Q: What chemical problem does this site pose?

A: The target is an ECF subfamily RNA polymerase sigma-70 factor from Clostridia. Its largely helical site mixes aromatic and aliphatic side chains with charged ones, so a binder must cover greasy patches without stranding polar groups. All structures and outcomes here are computed, and none has experimental support.

Q: The target sequence is: MPQEIQESSRSVIERLMEQYGSSLLRMCALYLKDADLAQDAVQETFIRAYRHLDNYRGESSEKTWLTAIAMNVSRDMLRTAWFRHQSRSTDIDVLPEQPADFEFPDNTVLTEVMHLPAKYREVILLRYYEGLKLKEVASALGLSDGRVRSRLNKANELLRDRLKEWYYNEEQ

The 82-residue starting binder is: MSLEELKEEIIKELEKEGYTAFSFFIFEKGNEILIHLFAARNDDDTGEKILLENFYYLSKNGEFKLISKKEAKKVFRELEKQ

Backbone model:
Amino acid sequence: MPQEIQESSRSVIERLMEQYGSSLLRMCALYLKDADLAQDAVQETFIRAYRHLDNYRGESSEKTWLTAIAMNVSRDMLRTAWFRHQSRSTDIDVLPEQPADFEFPDNTVLTEVMHLPAKYREVILLRYYEGLKLKEVASALGLSDGRVRSRLNKANELLRDRLKEWYYNEEQ
Amino acid sequence: MSLEELKEEIIKELEKEGYTAFSFFIFEKGNEILIHLFAARNDDDTGEKILLENFYYLSKNGEFKLISKKEAKKVFRELEKQ
């Protein structure tokens, strides 16, 4: 049984990495604003998923479950990275290079998401970019449905205000 | 049509094309609504490659249509002048 459990667990994690790795990497990169931390966050996510696979009983989708782990990892790393990088005034200006698998000709909304405070950035990324339903966002972040809805509304207001400047810019 | 009904119509149409995630930015004045939509879809059969796109819609007089980025900027500036 132990060897069969390891092989089954390893096979499941390999499938999850193939299926969700790139999406989680992009989410983590947008949240952390640091390509190296995002790589580390995704690696730690799958390490934790492997350790806890026996505890996962399908009570949420695999995507929601992995996303919750990734957000917990990323929030821990953001707190630590903020402490180590407190003197860097340009961390937000030092964005990772776009991964080669990104094909978008207009990057304006992503740029503005990067300027949001973390609590708004995370709900935008989970709801709109990862496509989680409100209940799934709430579960992943440990918030009520009402709190998620309130934060999404505020985040949209902030993004909308930032996009106004883009609309006035004639170079685009 | 209500704003929520309009958003659901747009989502329904884009879901037929494989888009799965949507962020709406709404600018409205009077009976005109400018919709800036940021959407994502998987670009291949494996689901690994993601396309992120911006769509711009103008709704007025009960109808909506896809418009270009350049037209969306023009419409926005005209809405803000009202």
């Amino acid at each position: 049984m132990p060897q069969e459990i390891q092989e089954s667990s390893r096979s499941v994690i390999e499938r999850l990495m193939e299926q969700y790795g790139s999406s989680l990497l992009r989410m983590c990169a947008l949240y952390l604003k640091d390509a190296d931390l995002a790589q580390d966050a995704v690696q730690e996510t799958f390490i934790r998923a492997y350790r806890h696979l026996d505890n996962y009983r399908g009570e949420s989708s695999e995507k929601t479950w992995l996303t919750a782990i990734a957000m917990n990892v990323s929030r821990d790393m953001l707190r630590t990275a903020w402490f180590r990088h407190q003197s860097r005034s340009t961390d937000i200006d030092v964005l990772p290079e776009q991964p080669a698998d990104f094909e978008f000709p207009d990057n304006t909304v992503l740029t503005e998401v990067m300027h949001l405070p973390a609590k708004y950035r995370e709900v935008i990324l989970l709801r709109y970019y990862e496509g989680l339903k409100l209940k799934e966002v709430a579960s992943a972040l440990g918030l009520s449905d009402g709190r998620v809805r309130s934060r999404l509304n505020k985040a949209n207001e902030l993004l909308r205000d930032r996009l106004k400047e883009w609309y006035y810019n004639e170079e685009q | 049509m209500s704003l929520e009904e309009l958003k659901e119509e747009i989502i329904k149409e884009l879901e037929k094309e494989g888009y799965t995630a949507f962020s709406f930015f709404i600018f409205e004045k009077g009976n005109e609504i400018l919709i800036h939509l940021f959407a994502a879809r998987n670009d291949d059969d494996t689901g690994e490659k993601i396309l992120l796109e911006n769509f711009y819609y103008l709704s007025k007089n009960g109808e909506f249509k896809l418009i270009s980025k350049k037209e969306a900027k023009k419409v926005f500036r005209e809405l803000e002048k009202q």

How do they meet?

A: In the model, the binder presents three strands and its second helix to the target. Every swap is in the binder, and any residue numbered above 82 is the target's.

Q: Is threonine in place of Ala40 harmful or helpful?

A: Harmful, the prediction suggests. Ala40, on the second strand, has no steady contact with the target, and the variant cannot be placed with confidence, so the contacts offer no explanation. The starting design remains the running best.

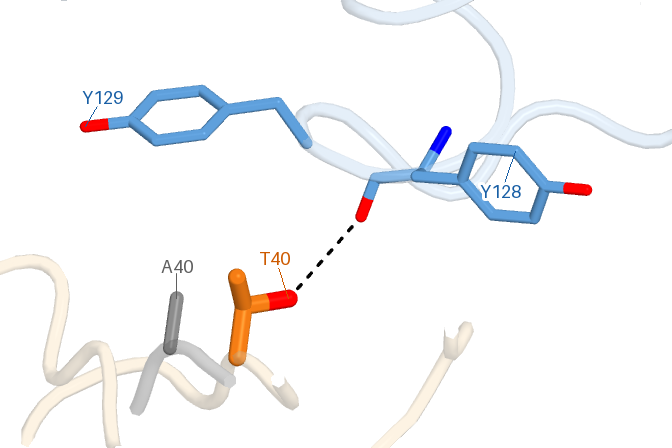
Threonine in place of Ala40 near the target's Tyr128 and Tyr129, with the old side chain gray, the new one orange and target residues blue. Each close-up shows one of several predicted models, with close polar atoms joined by dashes; a bond that most other predictions lack is treated as absent in the text.

Q: Say whether arginine in place of Lys69, with methionine in place of Glu80, hurts or helps binding.

A: It is predicted to help, and both swaps are kept. Both lie in the second helix. Arg69 rests against the target's Trp166 as lysine does, and Met80, like glutamate, only grazes Tyr168. Arginine's flat, charged end may suit an indole ring, but the contacts are unchanged and neither swap can be credited alone.

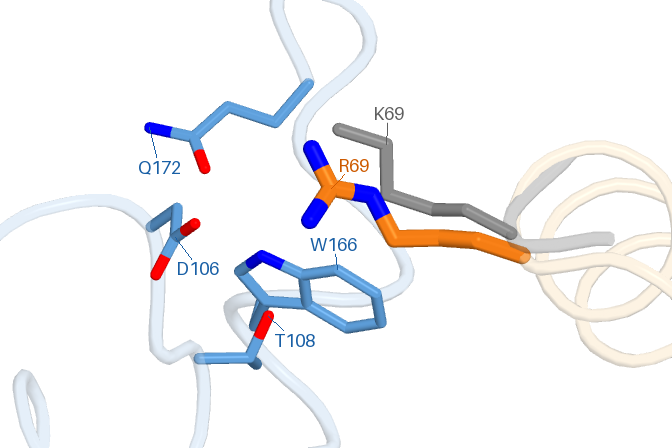
Arginine in place of Lys69, with the target's Asp106, Thr108 and Trp166.

Q: I would be grateful to learn whether leucine in place of Phe27, with glycine in place of Glu53, is expected to keep, gain or lose binding.

A: Likely to lose a great deal. Phe27, on the first strand, lies against the target's Arg160, Lys164 and Tyr167, while Glu53, on the third, brushes Asn107. The variant has no reliable pose. Leucine lacks a flat ring and glycine tends to loosen strands, so either could be responsible.

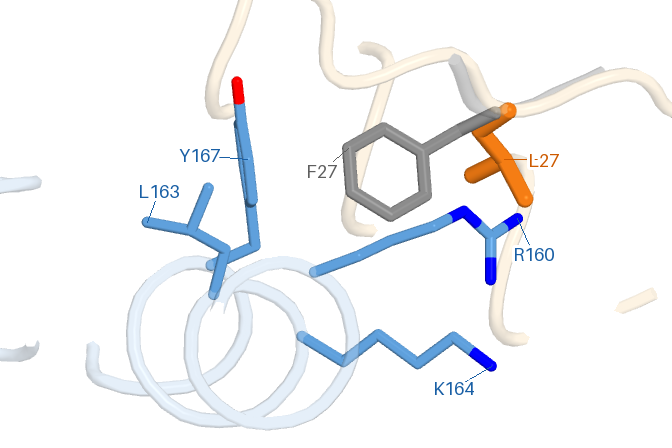
Leucine in place of Phe27, laid onto the earlier pose beside the target's Arg160, Lys164 and Tyr167.

Q: How's binding affected by serine in place of Ala21 and leucine in place of Ser23?

A: Very positively, in the prediction, and both carry forward. These first-strand positions touch the target's Tyr128 before and after. Position 23 gives up hydrogen bonds to Tyr128 and Asn156, and the binder's Phe22, Phe38 and Leu52 also lose contacts with Tyr128. Leucine may give the ring a better nonpolar partner, but the contacts do not explain so large a gain, and the swaps are not separated.

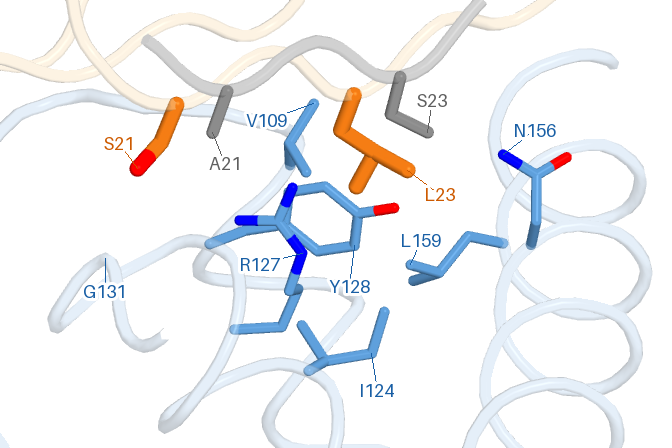
Leucine in place of Ser23 and serine in place of Ala21, around the target's Tyr128 and Asn156.

Q: Can you tell me whether phenylalanine in place of Leu23, with tyrosine in place of Leu52, improves or worsens binding?

A: It is predicted to worsen it greatly. Phe23 reaches beyond the target's Tyr128 to Val109, Val113, Ile124 and Tyr129. Tyr52, on the third strand, adds Pro105 to its contacts with Leu110 and Tyr129. Yet the binder's Ser21 leaves Tyr128, and Arg77 loses its hydrogen bond to the Asn169 backbone. The larger rings may disturb the fit even as they touch more.

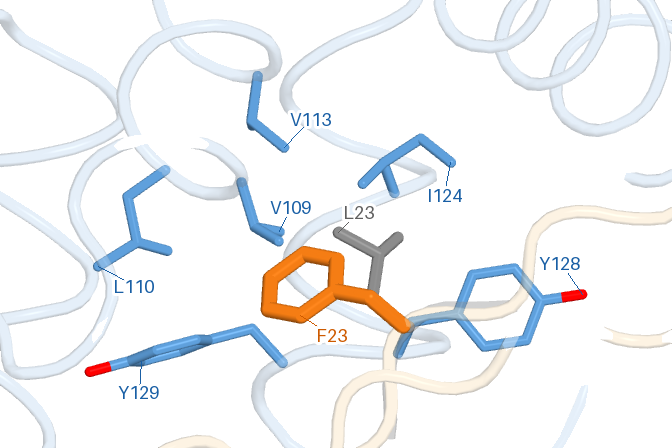
Phenylalanine in place of Leu23, with the old binder laid onto the new pose near the target's Val109, Ile124 and Tyr128.

Q: Is the variant with leucine in place of Phe27 and methionine in place of Phe38 a poorer binder than the running best?

A: Yes, a far poorer one by prediction, with no dependable pose. It removes the ring lying against the target's Arg160, Lys164 and Tyr167, and a second-strand ring against Val109. Both variants containing Leu27 fare badly, which casts suspicion on it without isolating it.

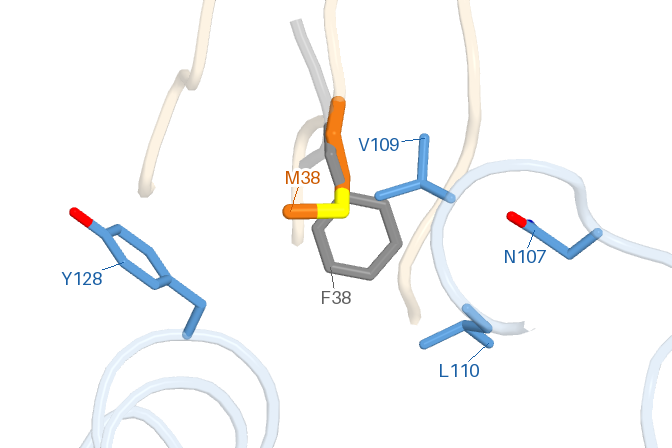
Methionine in place of Phe38, with the target's Val109, Leu110 and Tyr128.

Q: Is glutamate in place of Lys73 harmful or helpful?

A: Harmful, according to the model. From the second helix, Lys73 hydrogen-bonds to the backbone of the target's Trp166 and Asn169 and lies against Trp166 and Tyr167. Glu73 retains only the Tyr167 contact, and the binder's Leu34 and Tyr56 lose their contacts with these rings. A carboxylate cannot donate hydrogen bonds to backbone carbonyls, which probably explains the loss.

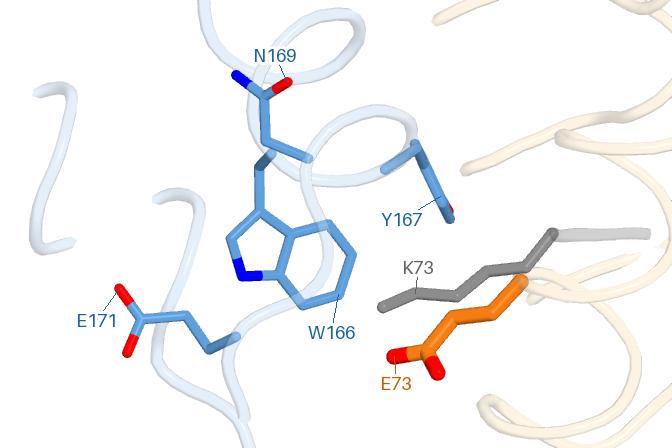
Glutamate in place of Lys73, beside the target's Trp166, Tyr167 and Asn169.

Q: Say whether threonine in place of Ala40 hurts or helps the present running best.

A: It helps, by prediction, and is kept. Alanine barely reaches the target's Tyr128, whereas threonine hydrogen-bonds to that residue's backbone and nestles against Tyr129, as its hydroxyl and methyl allow. The binder's Lys49 gains a hydrogen bond to the Tyr129 backbone, though a few packing contacts go elsewhere. The same swap hurts the starting design, so its value seems to depend on the swaps adopted since.

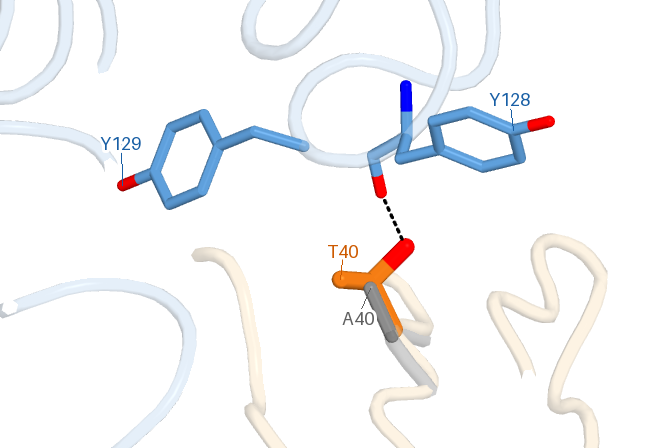
Threonine in place of Ala40, beside the target's Tyr128 and Tyr129.

Q: I would be grateful to learn whether methionine in place of Phe25, with valine in place of Ala72, should keep, gain or lose binding.

A: Likely to lose binding. Phe25, on the first strand, covers the target's Val109, Leu159, Arg160 and Leu163, and methionine misses Leu159. Val72, in the second helix, meets Trp166 and Tyr167, where alanine only skims Tyr167. The binder's Lys49 also loses its bond to Tyr129. A broad ring may fill this greasy patch better, though valine could share the blame.

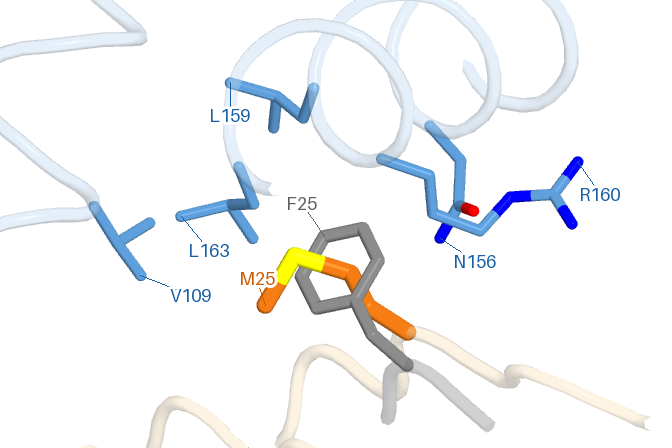
Methionine in place of Phe25, with the target's Val109, Leu159, Arg160 and Leu163.

Q: How's binding affected by tyrosine in place of Asn42 and asparagine in place of Gly47?

A: Negatively, in the model. Asn42, on the second strand, hardly meets the target's Lys63, while tyrosine hydrogen-bonds to it and to the Glu130 backbone. Position 47, on the third strand, stays marginal. The binder's Lys49 loses its bond to Tyr129, His36 leaves Thr108, and Phe38 leaves Asn107. Gains at the edge may come at the centre's expense.

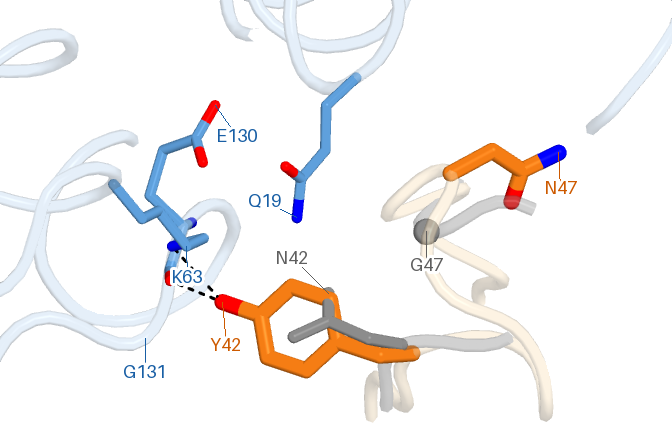
Tyrosine in place of Asn42 and asparagine in place of Gly47, near the target's Gln19, Lys63 and Glu130.

Q: Can you tell me whether serine in place of His36, with histidine in place of Leu52, improves or worsens binding?

A: It worsens predicted binding sharply. His36, on the second strand, touches the target's Thr108, Val109, Leu163 and Tyr167 and hydrogen-bonds to that tyrosine, which serine scarcely reaches. Position 52 goes from slight contact with Asn107 to nothing steady, and the binder's Lys73 loses its bond to Trp166. Removing a ring that both packs and bonds is the likelier cause, though it is not isolated.

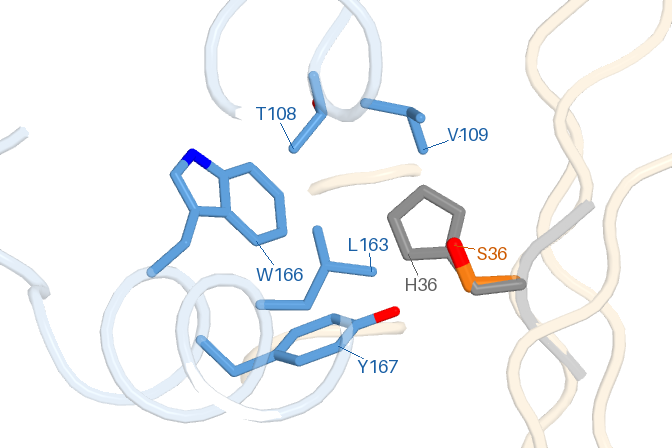
Serine in place of His36, with the target's Thr108, Val109, Leu163 and Tyr167.

Q: Is the variant with leucine in place of Met80 a poorer binder than the running best?

A: No, it is predicted to be about equivalent, so methionine stays. Leucine settles against the target's Tyr168, which methionine only brushes, but this contact near the binder's end seems to matter little.

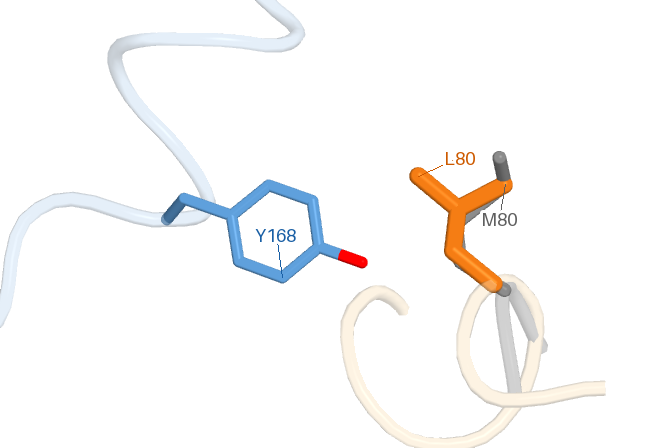
Leucine in place of Met80, beside the target's Tyr168.

Q: Is tryptophan in place of Phe22, with proline in place of Leu23, harmful or helpful?

A: Very harmful, the model suggests. Trp22 makes fuller contact with the target's Tyr128 than phenylalanine does, but Pro23 loses its hold on it. The binder shifts, its Ser21 losing a hydrogen bond to Tyr128 and its Phe25 leaving Val109. Proline lacks a backbone NH and may distort the first strand, although tryptophan's bulk could contribute.

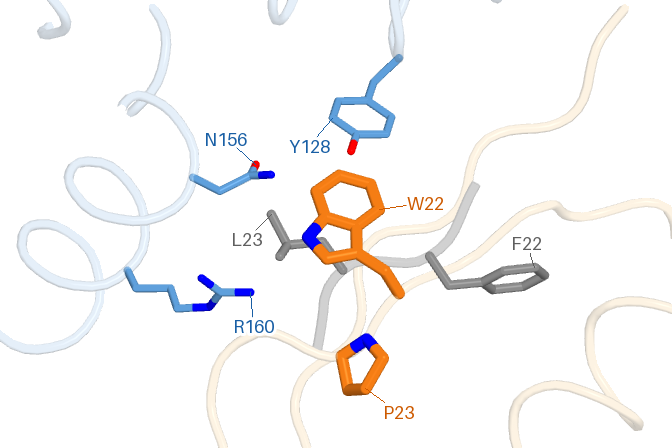
Tryptophan in place of Phe22 and proline in place of Leu23, with the old binder laid onto the new pose near the target's Tyr128.

Q: Say whether histidine in place of Phe25, with asparagine in place of Glu53, hurts or helps binding.

A: It is expected to hurt badly. His25 retains the target's Leu159, Arg160 and Leu163 but loses Val109. Glu53 by now lies against Asn107 and Thr108, hydrogen-bonding to the threonine's side chain and backbone, whereas the shorter asparagine holds nothing steadily. The pose moves too. Both a polar ring on a greasy patch and the missing bonds are plausible causes.

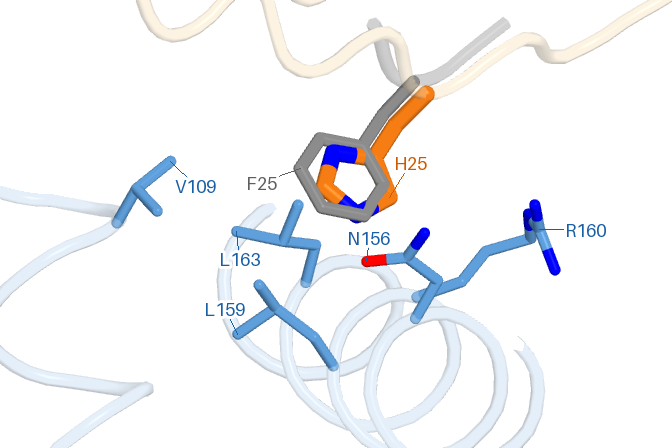
Histidine in place of Phe25, with the target's Val109, Leu159, Arg160 and Leu163.

Q: I would be grateful to learn whether histidine in place of Phe38, with tyrosine in place of Leu51, is expected to keep, gain or lose binding.

A: Likely to lose binding. Phe38 spans the target's Asn107, Val109, Leu110, Tyr128 and Tyr129. Histidine gains hydrogen bonds to Asn107 and Tyr129 but drops Leu110 and Tyr128. Tyr51, on the third strand, adds Pro105 and Leu110 to its Tyr129 contact, while the binder's Lys49 loses contacts with Tyr129 and Glu130. The new bonds may not repay the lost nonpolar cover, though either swap could matter.

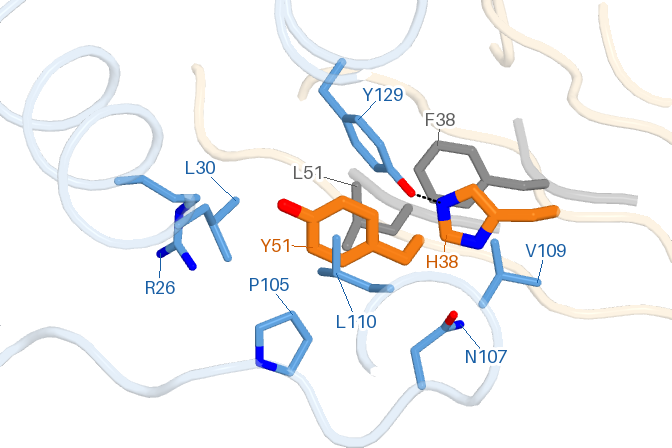
Histidine in place of Phe38 and tyrosine in place of Leu51, near the target's Pro105, Asn107, Leu110 and Tyr129.

Q: Which design is best overall?

A: The one carrying Ser21, Leu23, Thr40, Arg69 and Met80. It is predicted to bind far better than the start, with a confidently modelled interface.

Its sequence is: MSLEELKEEIIKELEKEGYTSFLFFIFEKGNEILIHLFATRNDDDTGEKILLENFYYLSKNGEFKLISRKEAKKVFRELMKQ

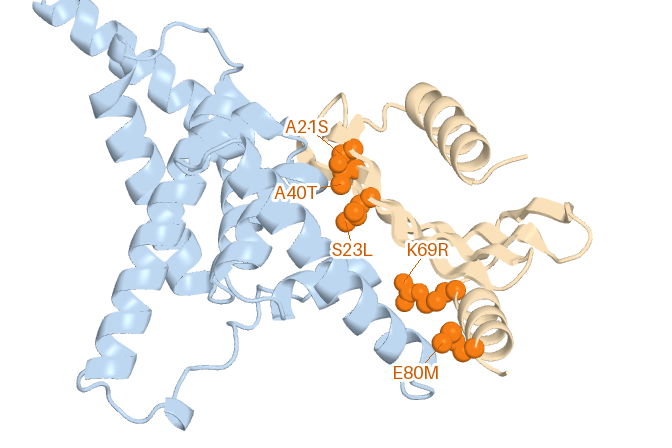
The final complex, with the target pale blue, the binder pale orange and side chains that differ from the start as orange spheres.

Q: What does this target want from a binder?

A: The predictions favor phenylalanines at binder positions 25, 27 and 38, covering the target's surface from Val109 and Leu110 to Leu159 and Tyr167, with His36 packing and bonding between them. Around Tyr128 and Tyr129, they favor Leu23 together with Ser21 and, in that setting, Thr40, whose small hydroxyl-bearing side chain reaches the backbone. They also favor long polar side chains that meet the target's backbone: Lys73 at Trp166 and Asn169, Lys49 at Tyr129 and Glu130, and Glu53 at Thr108. Position 80 tolerates methionine or leucine.

They disfavor an acid at position 73. Less certainly, since those swaps come in pairs, they disfavor shrinking the central rings or making them more polar, putting proline or phenylalanine at 23, and adding bulk at the edges merely to touch more of the target.